# Mutating a nanobody against a bacterial GIY-YIG protein

The target was a bacterial GIY-YIG domain-containing protein.

Target sequence: MCSNWSVYLIRTAQGALYCGITTDVERRFQEHQQGGRKAAKALRGRTPLQLVFTHAGISRLQALQLEYRIKQLSKSQKEALVTGSLRAAQLLPGDKCSG

Starting nanobody, numbered sequentially along the chain: EVQLVESGGGLVQPGGSLRLSCAASGRTSSAIVMAWYRQAPGKGRELVAGIIVGRYIVYADSVKGRFTISRDNAKNTLYLQMNSLRPEDTAVYYCVAKTLVLPSSNGRAYEQYFYWGQGTLVTVSS

Predicted starting complex, target first:
Amino acid sequence: MCSNWSVYLIRTAQGALYCGITTDVERRFQEHQQGGRKAAKALRGRTPLQLVFTHAGISRLQALQLEYRIKQLSKSQKEALVTGSLRAAQLLPGDKCSG
Amino acid sequence: EVQLVESGGGLVQPGGSLRLSCAASGRTSSAIVMAWYRQAPGKGRELVAGIIVGRYIVYADSVKGRFTISRDNAKNTLYLQMNSLRPEDTAVYYCVAKTLVLPSSNGRAYEQYFYWGQGTLVTVSS
Repeated sequence: MCSNWSVYLIRTAQGALYCGITTDVERRFQEHQQGGRKAAKALRGRTPLQLVFTHAGISRLQALQLEYRIKQLSKSQKEALVTGSLRAAQLLPGDKCSG
Repeated sequence: EVQLVESGGGLVQPGGSLRLSCAASGRTSSAIVMAWYRQAPGKGRELVAGIIVGRYIVYADSVKGRFTISRDNAKNTLYLQMNSLRPEDTAVYYCVAKTLVLPSSNGRAYEQYFYWGQGTLVTVSS
């Protein structure tokens, strides 16, 4: 019974990577795509957007910790998350829910 | 859902060249990363080169300037041109695809899946 939080990365039209957390990646991504009041300020005017990474099944605390760590990464390290050569668990080998 | 078959490996002398191919089939349009990984004896798998959706290309530092990744969409084939080969390039090379799937019943959490080919051996030896 793991938590329902996810960390995700979005690639902007300009090639930048944006990191966020949510309990519903598809809804949050569509909010960003639409560019309205619910979209993150950093993503407004940056369409088209592409979802390029997720890490699901984590607690809110783990998601916040991962978001912080990912935002500190260099661009090349963020690209390593996208390709899979760096795994999110390596940033925070934290507690997983267990049933 | 994605099947990957590598070919083109073999024995080559230092300084030589090889071109690896990876034939992809199945739901290849859902792949957001197509990449080459390699695994040398006694070591873990490492990224060599990748093509990411949005036409971003990444290379491991150890192969920059020597290897070129490319994709032929008409043939659904990923290539790795390997030039100036060195003994330390000896490894089994794997073609890899990454997909993102949104389970229809959940609607909230994407899952990442990696698909791997069988591997093709490259040996660089005098």

All structures and binding outcomes here were predicted by computation, and none was measured.

## Round 1: Tyr56Trp and Glu111Gly

With Tyr56Trp in CDR2 and Glu111Gly in CDR3, the nanobody scored below the starting design. Tryptophan still lay against target Arg11 and Gly15 but lacked tyrosine's hydrogen bond to the Gly15 backbone. Position 111 only grazed target Thr54 either way, while its neighbour Tyr110 lost a hydrogen bond to target Glu26. Neither mutation could be singled out, and both were dropped.

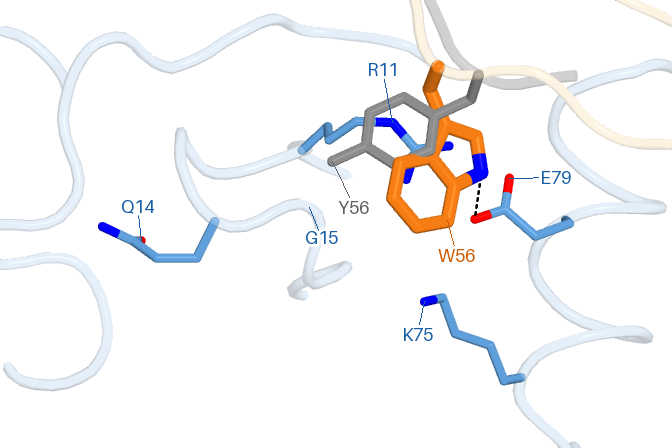
Tyr56Trp, with the old side chain in gray, the new in orange, and target residues including Arg11, Gly15 and Glu79 in blue. The close-ups each come from a single predicted structure, whose polar contacts are dashed; only those that persist from model to model count as bonds in the text.

## Round 2: Gly107Phe

Gly107Phe, in CDR3, scored level with the parent and was not kept. Neither residue made a lasting contact, so the added ring apparently found nothing to bury itself against. A new contact between binder Val58 and target Glu79 brought no evident benefit.

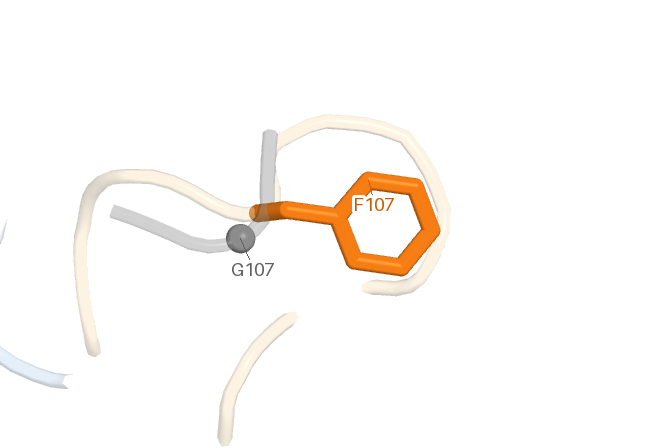
Gly107Phe, with no target residue near enough to be drawn.

## Round 3: Gly107Asn and Gln112His

The CDR3 pair Gly107Asn and Gln112His was predicted to bind more weakly and was discarded. Position 107 stayed off the target. Histidine, like glutamine, rested on target Phe53 and hydrogen-bonded to the Thr54 backbone. The cost may have been indirect: despite new packing by binder Ile52 and Leu100, Lys98 lost its bond to the target Val52 backbone, and Phe114 left target Gly84.

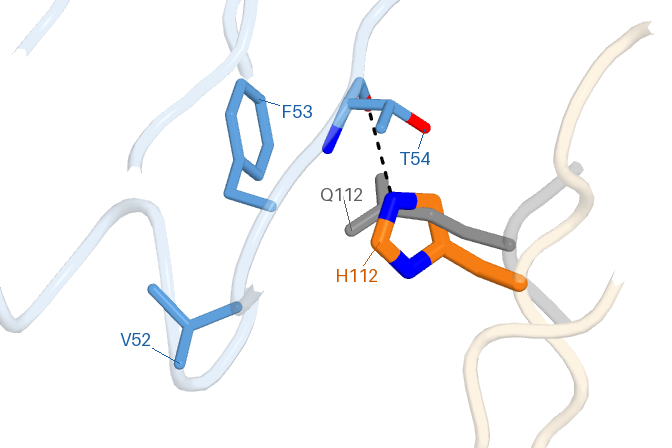
Gln112His beside target Val52, Phe53 and Thr54.

## Round 4: Val53Thr and Gln112Asn

Combining Val53Thr in CDR2 with Gln112Asn in CDR3 gave a design that scored above the parent and replaced it. Valine had packed against target Gln50, whereas threonine only brushed Gln50 and Arg11. Asparagine preserved the contacts with target Phe53 and Thr54 using a side chain one methylene shorter.

Binder Leu100 now reached target Phe53, Ile52 traded target Val82 for Glu79, and Leu47 left target Thr83. The shorter amide may have seated CDR3 more comfortably against the target strand, although either mutation could have supplied the gain.

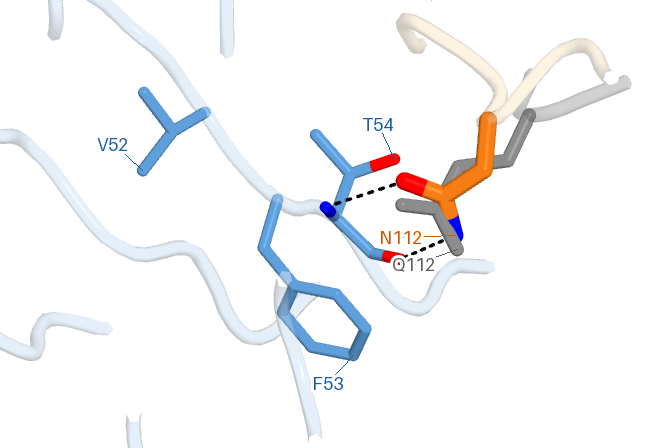
Gln112Asn alongside target Val52, Phe53 and Thr54.

## Round 5: Arg108His and Glu111Asn

Arg108His and Glu111Asn, both in CDR3, left predicted binding essentially unchanged, and the parent stayed. Arginine had only skimmed target Asp24, Val25 and Glu26. Histidine packed against Asp24, hydrogen-bonded to it and made a main-chain bond with Val25, while position 111 remained marginal. The contacts did not explain why this closer fit earned nothing.

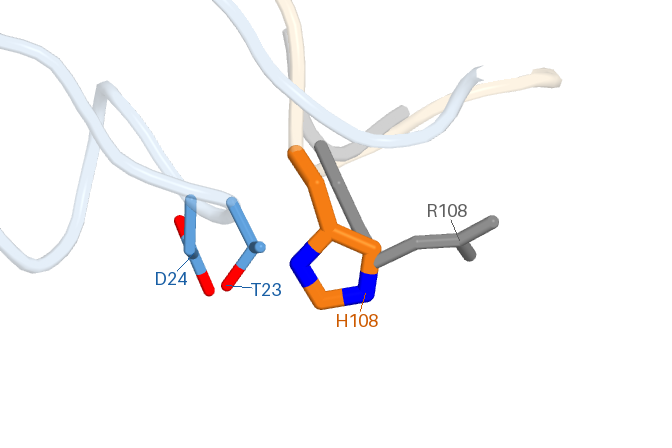
Arg108His near target Thr23 and Asp24.

## Round 6: Pro103Ser and Arg108Lys

The variant carrying Pro103Ser and Arg108Lys in CDR3 was predicted to bind more tightly and became the parent. In place of arginine's glancing contacts, lysine settled against target Asp24 and formed main-chain hydrogen bonds with Val25 and Glu26. Binder Leu47 regained target Thr83, and Arg55 bonded to the target Ala13 backbone, but both changes had also appeared in round 5 without benefit.

A flexible, positive lysine plausibly suited this acidic patch. Position 103 had no stable contact before or after, yet removing its proline could have helped the loop adjust, so the credit could not be divided.

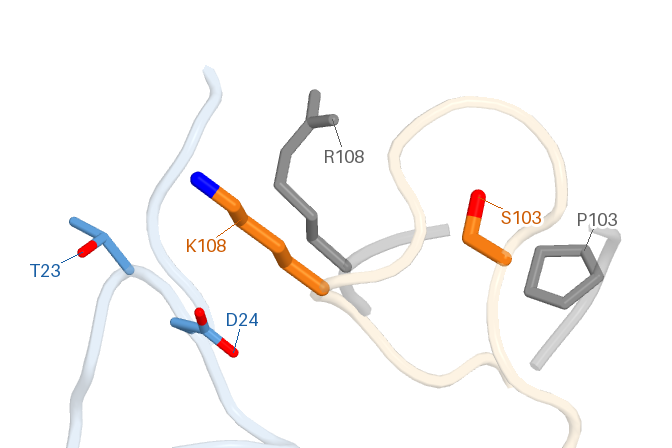
Arg108Lys and Pro103Ser, shown with target Thr23 and Asp24.

## Round 7: Leu100Phe

On its own, Leu100Phe in CDR3 scored far below the parent, so leucine stayed. Leucine sat on the target strand at Leu51, Val52 and Phe53, and phenylalanine extended that contact to Thr54. Although binder Ile52 and Thr53 also gained contacts, Asn112 came off target Phe53 and Lys108 lost its main-chain bond to target Glu26. The ring was probably too bulky, touching more of the strand while disturbing the rest of CDR3.

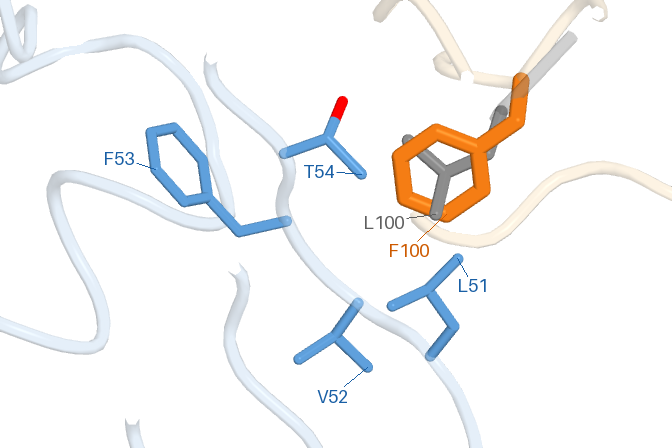
Leu100Phe against target Leu51, Val52, Phe53 and Thr54.

## Round 8: Leu102Arg

Leu102Arg, also in CDR3, scored above the parent and was carried forward. Leucine had hardly reached Glu26, on a target helix, whereas arginine packed against it. A long, positive side chain beside a carboxylate was the likely advantage, though no hydrogen bond between them appeared. The gain came despite the loss of binder Lys108's main-chain bond to the same glutamate.

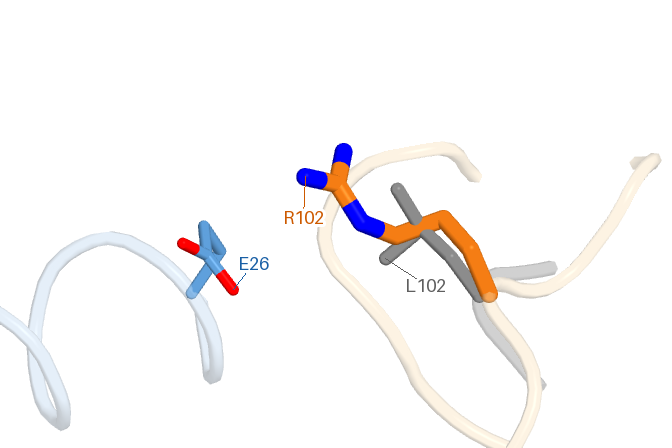
Leu102Arg next to target Glu26.

## Round 9: Phe114Trp

Phe114Trp, late in CDR3, made no appreciable difference to the prediction and was set aside. Both rings covered target Thr83 and Gly84, suggesting that phenylalanine was already large enough. Elsewhere, binder Ile32 picked up target Gln50, while Asn112 lost its packing against target Phe53.

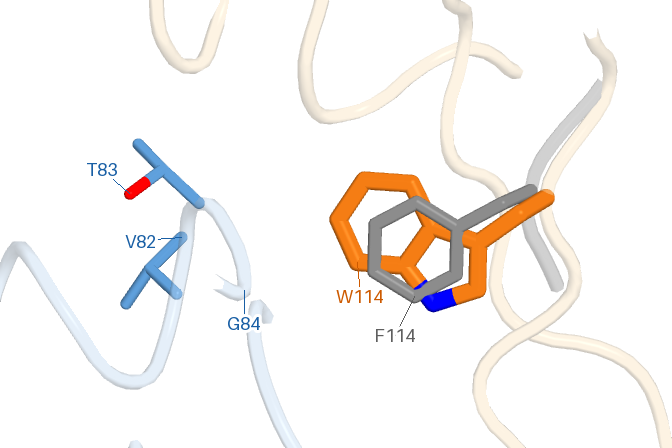
Phe114Trp beside target Val82, Thr83 and Gly84.

## Round 10: Ile32Tyr and Tyr56Ile

With Ile32Tyr in CDR1 and Tyr56Ile in CDR2, the nanobody was predicted to bind more weakly, and the parent stood. Ile32 had rested on target Val52, but tyrosine only grazed Gln50 and Leu51. Position 56 switched from target Glu79, its partner in this parent, to Arg11, and binder Phe114 lost target Thr83. Giving up the hydrophobic contact at position 32 was a plausible cause, though it was not tested alone.

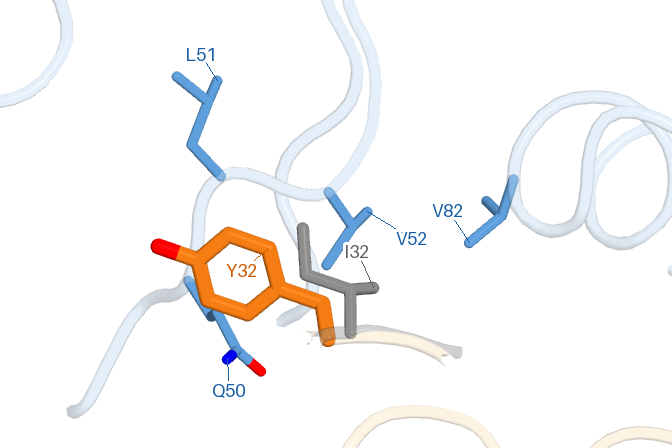
Ile32Tyr among target Gln50, Leu51, Val52 and Val82.

## Round 11: Val58Ser and Tyr110Phe

Val58Ser in CDR2 and Tyr110Phe in CDR3 together scored on a par with the parent and were not adopted. Serine gave up a faint contact with target Thr83. Phenylalanine, lacking the hydroxyl, lost the hydrogen bond to target Glu26 but still packed against Val25, Glu26, Leu51 and Thr54, and its backbone bonded to Thr54. The ring therefore seemed to matter more than the hydroxyl.

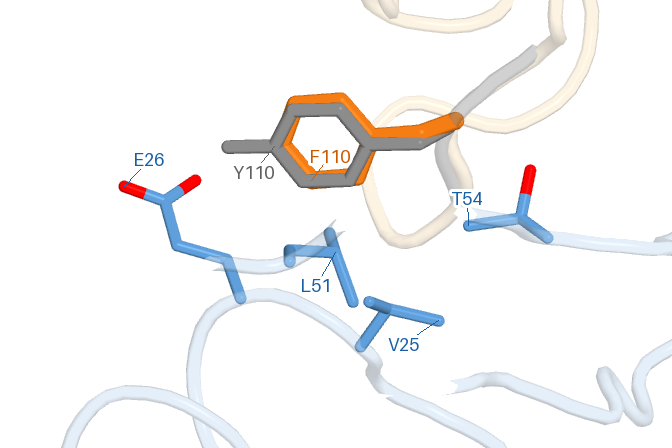
Tyr110Phe with target Val25, Glu26, Leu51 and Thr54.

## Round 12: Leu100Phe and Tyr110Ala

Pairing Leu100Phe with Tyr110Ala in CDR3 produced a variant that scored far below the parent and was rejected. Alanine made a backbone hydrogen bond to target Thr54 but supplied none of tyrosine's packing. Phe100 again reached target Thr54, and binder Asn112 again left target Phe53. Since Leu100Phe alone had been very damaging, the cost of removing the ring at 110 remained uncertain.

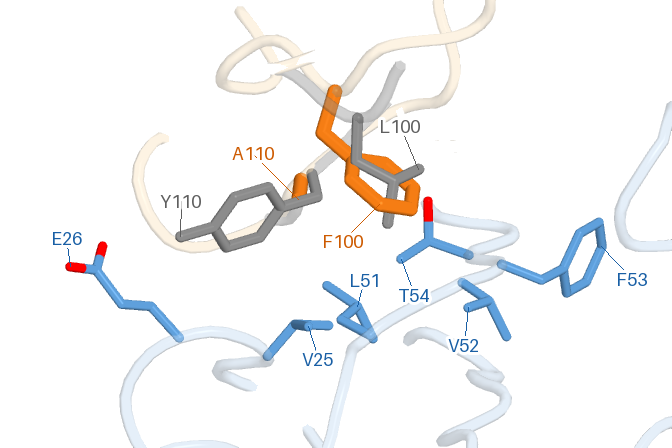
Leu100Phe and Tyr110Ala with target Val25, Glu26 and Leu51 through Thr54.

## Round 13: Arg55Asn and Asn106Gln

Arg55Asn in CDR2 with Asn106Gln in CDR3 scored below the parent, and neither was retained. Arginine had lightly touched target Thr12, Ala13 and Gly15, while the shorter asparagine held no stable contact. Position 106 was off the target in both designs. Such small contact changes did not clearly explain the decline.

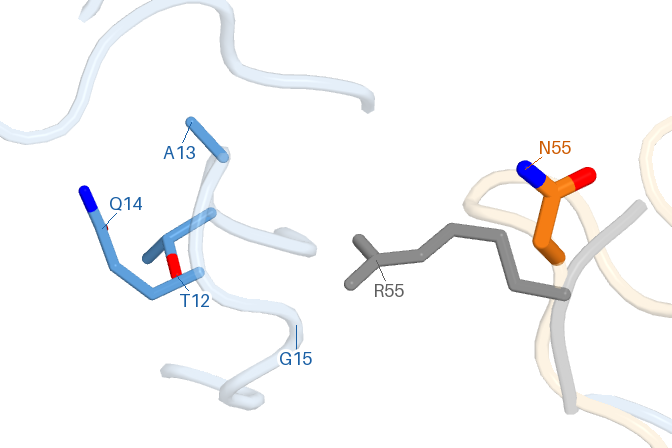
Arg55Asn near target Thr12, Ala13, Gln14 and Gly15.

## Round 14: Tyr56Ser

The CDR2 mutant Tyr56Ser was predicted to bind about as tightly as the parent, which stayed in place. Serine lost tyrosine's packing against target Glu79 and found no other partner. That contact apparently contributed little, which lent some support to Ile32Tyr as the liability in round 10.

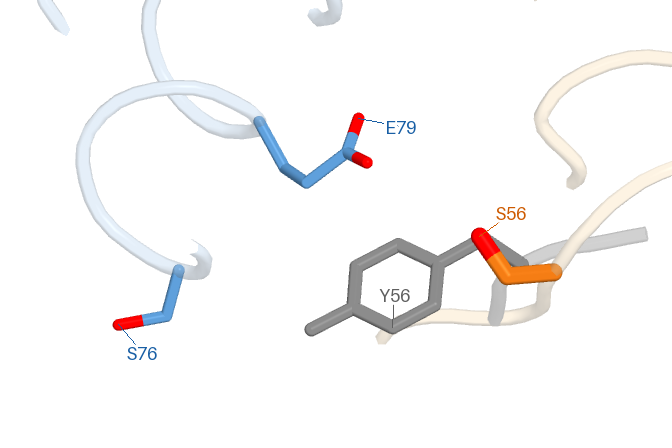
Tyr56Ser with target Ser76 and Glu79.

## Round 15: Lys98Phe and Tyr110Thr

A design bearing Lys98Phe and Tyr110Thr in CDR3 scored far below the parent and went no further. It could not be placed reliably on the target, so its contacts were unknown. Phenylalanine's side chain could not reproduce lysine's hydrogen bonds to the backbone of target Val52 and Val82, and threonine was probably too small to span target Val25 and Leu51 as tyrosine had. Either loss might have been responsible.

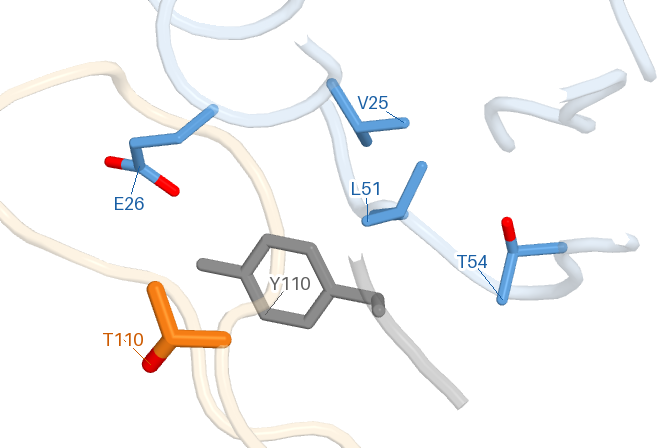
Tyr110Thr laid onto the parent's pose, with target Val25, Glu26, Leu51 and Thr54.

## Round 16: Ile52Tyr and Asn112Arg

Ile52Tyr in CDR2 and Asn112Arg in CDR3 gave a nanobody predicted to bind far more weakly, and both were dropped. Again no trustworthy binding arrangement emerged. In the parent, Ile52 lay against target Glu79 and Thr83, and Asn112 engaged target Phe53 and the Thr54 backbone. Both replacements were much larger, so crowding at either site was possible.

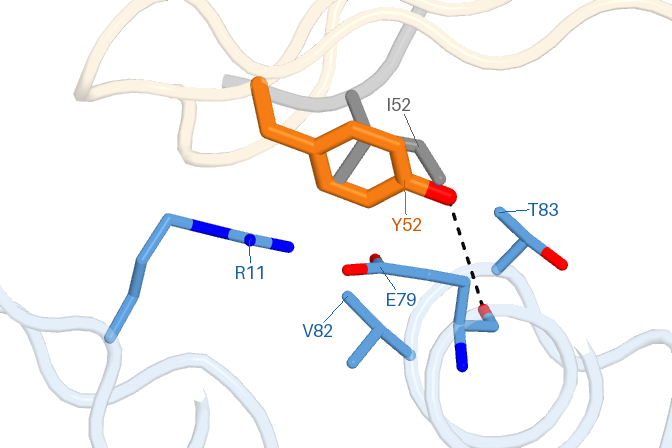
Ile52Tyr among target Arg11, Glu79, Val82 and Thr83.

## The resulting design

The best design came from round 8 and scored far above the start. It carried Val53Thr, Leu102Arg, Pro103Ser, Arg108Lys and Gln112Asn, and its interface was modelled with confidence.

Final sequence: EVQLVESGGGLVQPGGSLRLSCAASGRTSSAIVMAWYRQAPGKGRELVAGIITGRYIVYADSVKGRFTISRDNAKNTLYLQMNSLRPEDTAVYYCVAKTLVRSSSNGKAYENYFYWGQGTLVTVSS

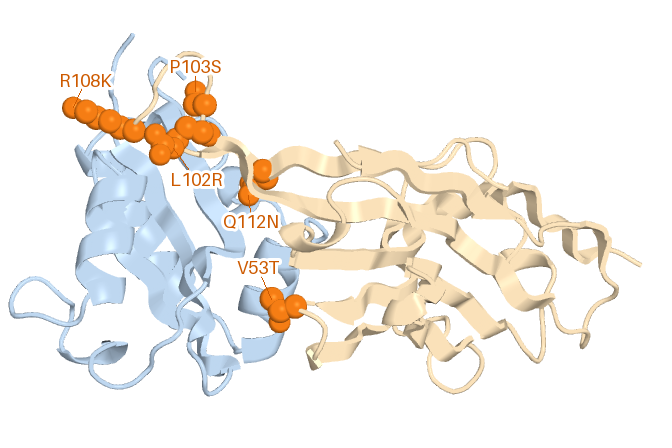
The final complex, with the target in pale blue, the nanobody in pale orange and the mutated side chains as orange spheres.

## What this target wants from a binder

The predictions favored a CDR3 fitted closely to the target strand from Leu51 to Thr54. On the binder, that meant leucine at 100, a short amide at 112, an aromatic ring at 110 with its hydroxyl apparently optional, and lysine at 98 to bond with the backbone of target Val52 and Val82. Facing the target's acidic Asp24 and Glu26, they favored lysine at 108 and arginine at 102, the latter being the only gain traced to a single mutation.

Around this core, hydrophobic binder residues covered the surface: Ile32 on target Val52, and Val33, Leu47, Ile52 and Phe114 around target Thr83, whose backbone bonded to framework Tyr37. Binder positions 56, 58 and 107 each tolerated a substitution without benefit.

The clearest thing to avoid was phenylalanine at 100. Paired mutations also argued, less directly, against enlarging 32, 52 or 112, replacing Lys98, or removing the ring at 110. Overall, the predictions favored matching size and charge over simply adding contacts.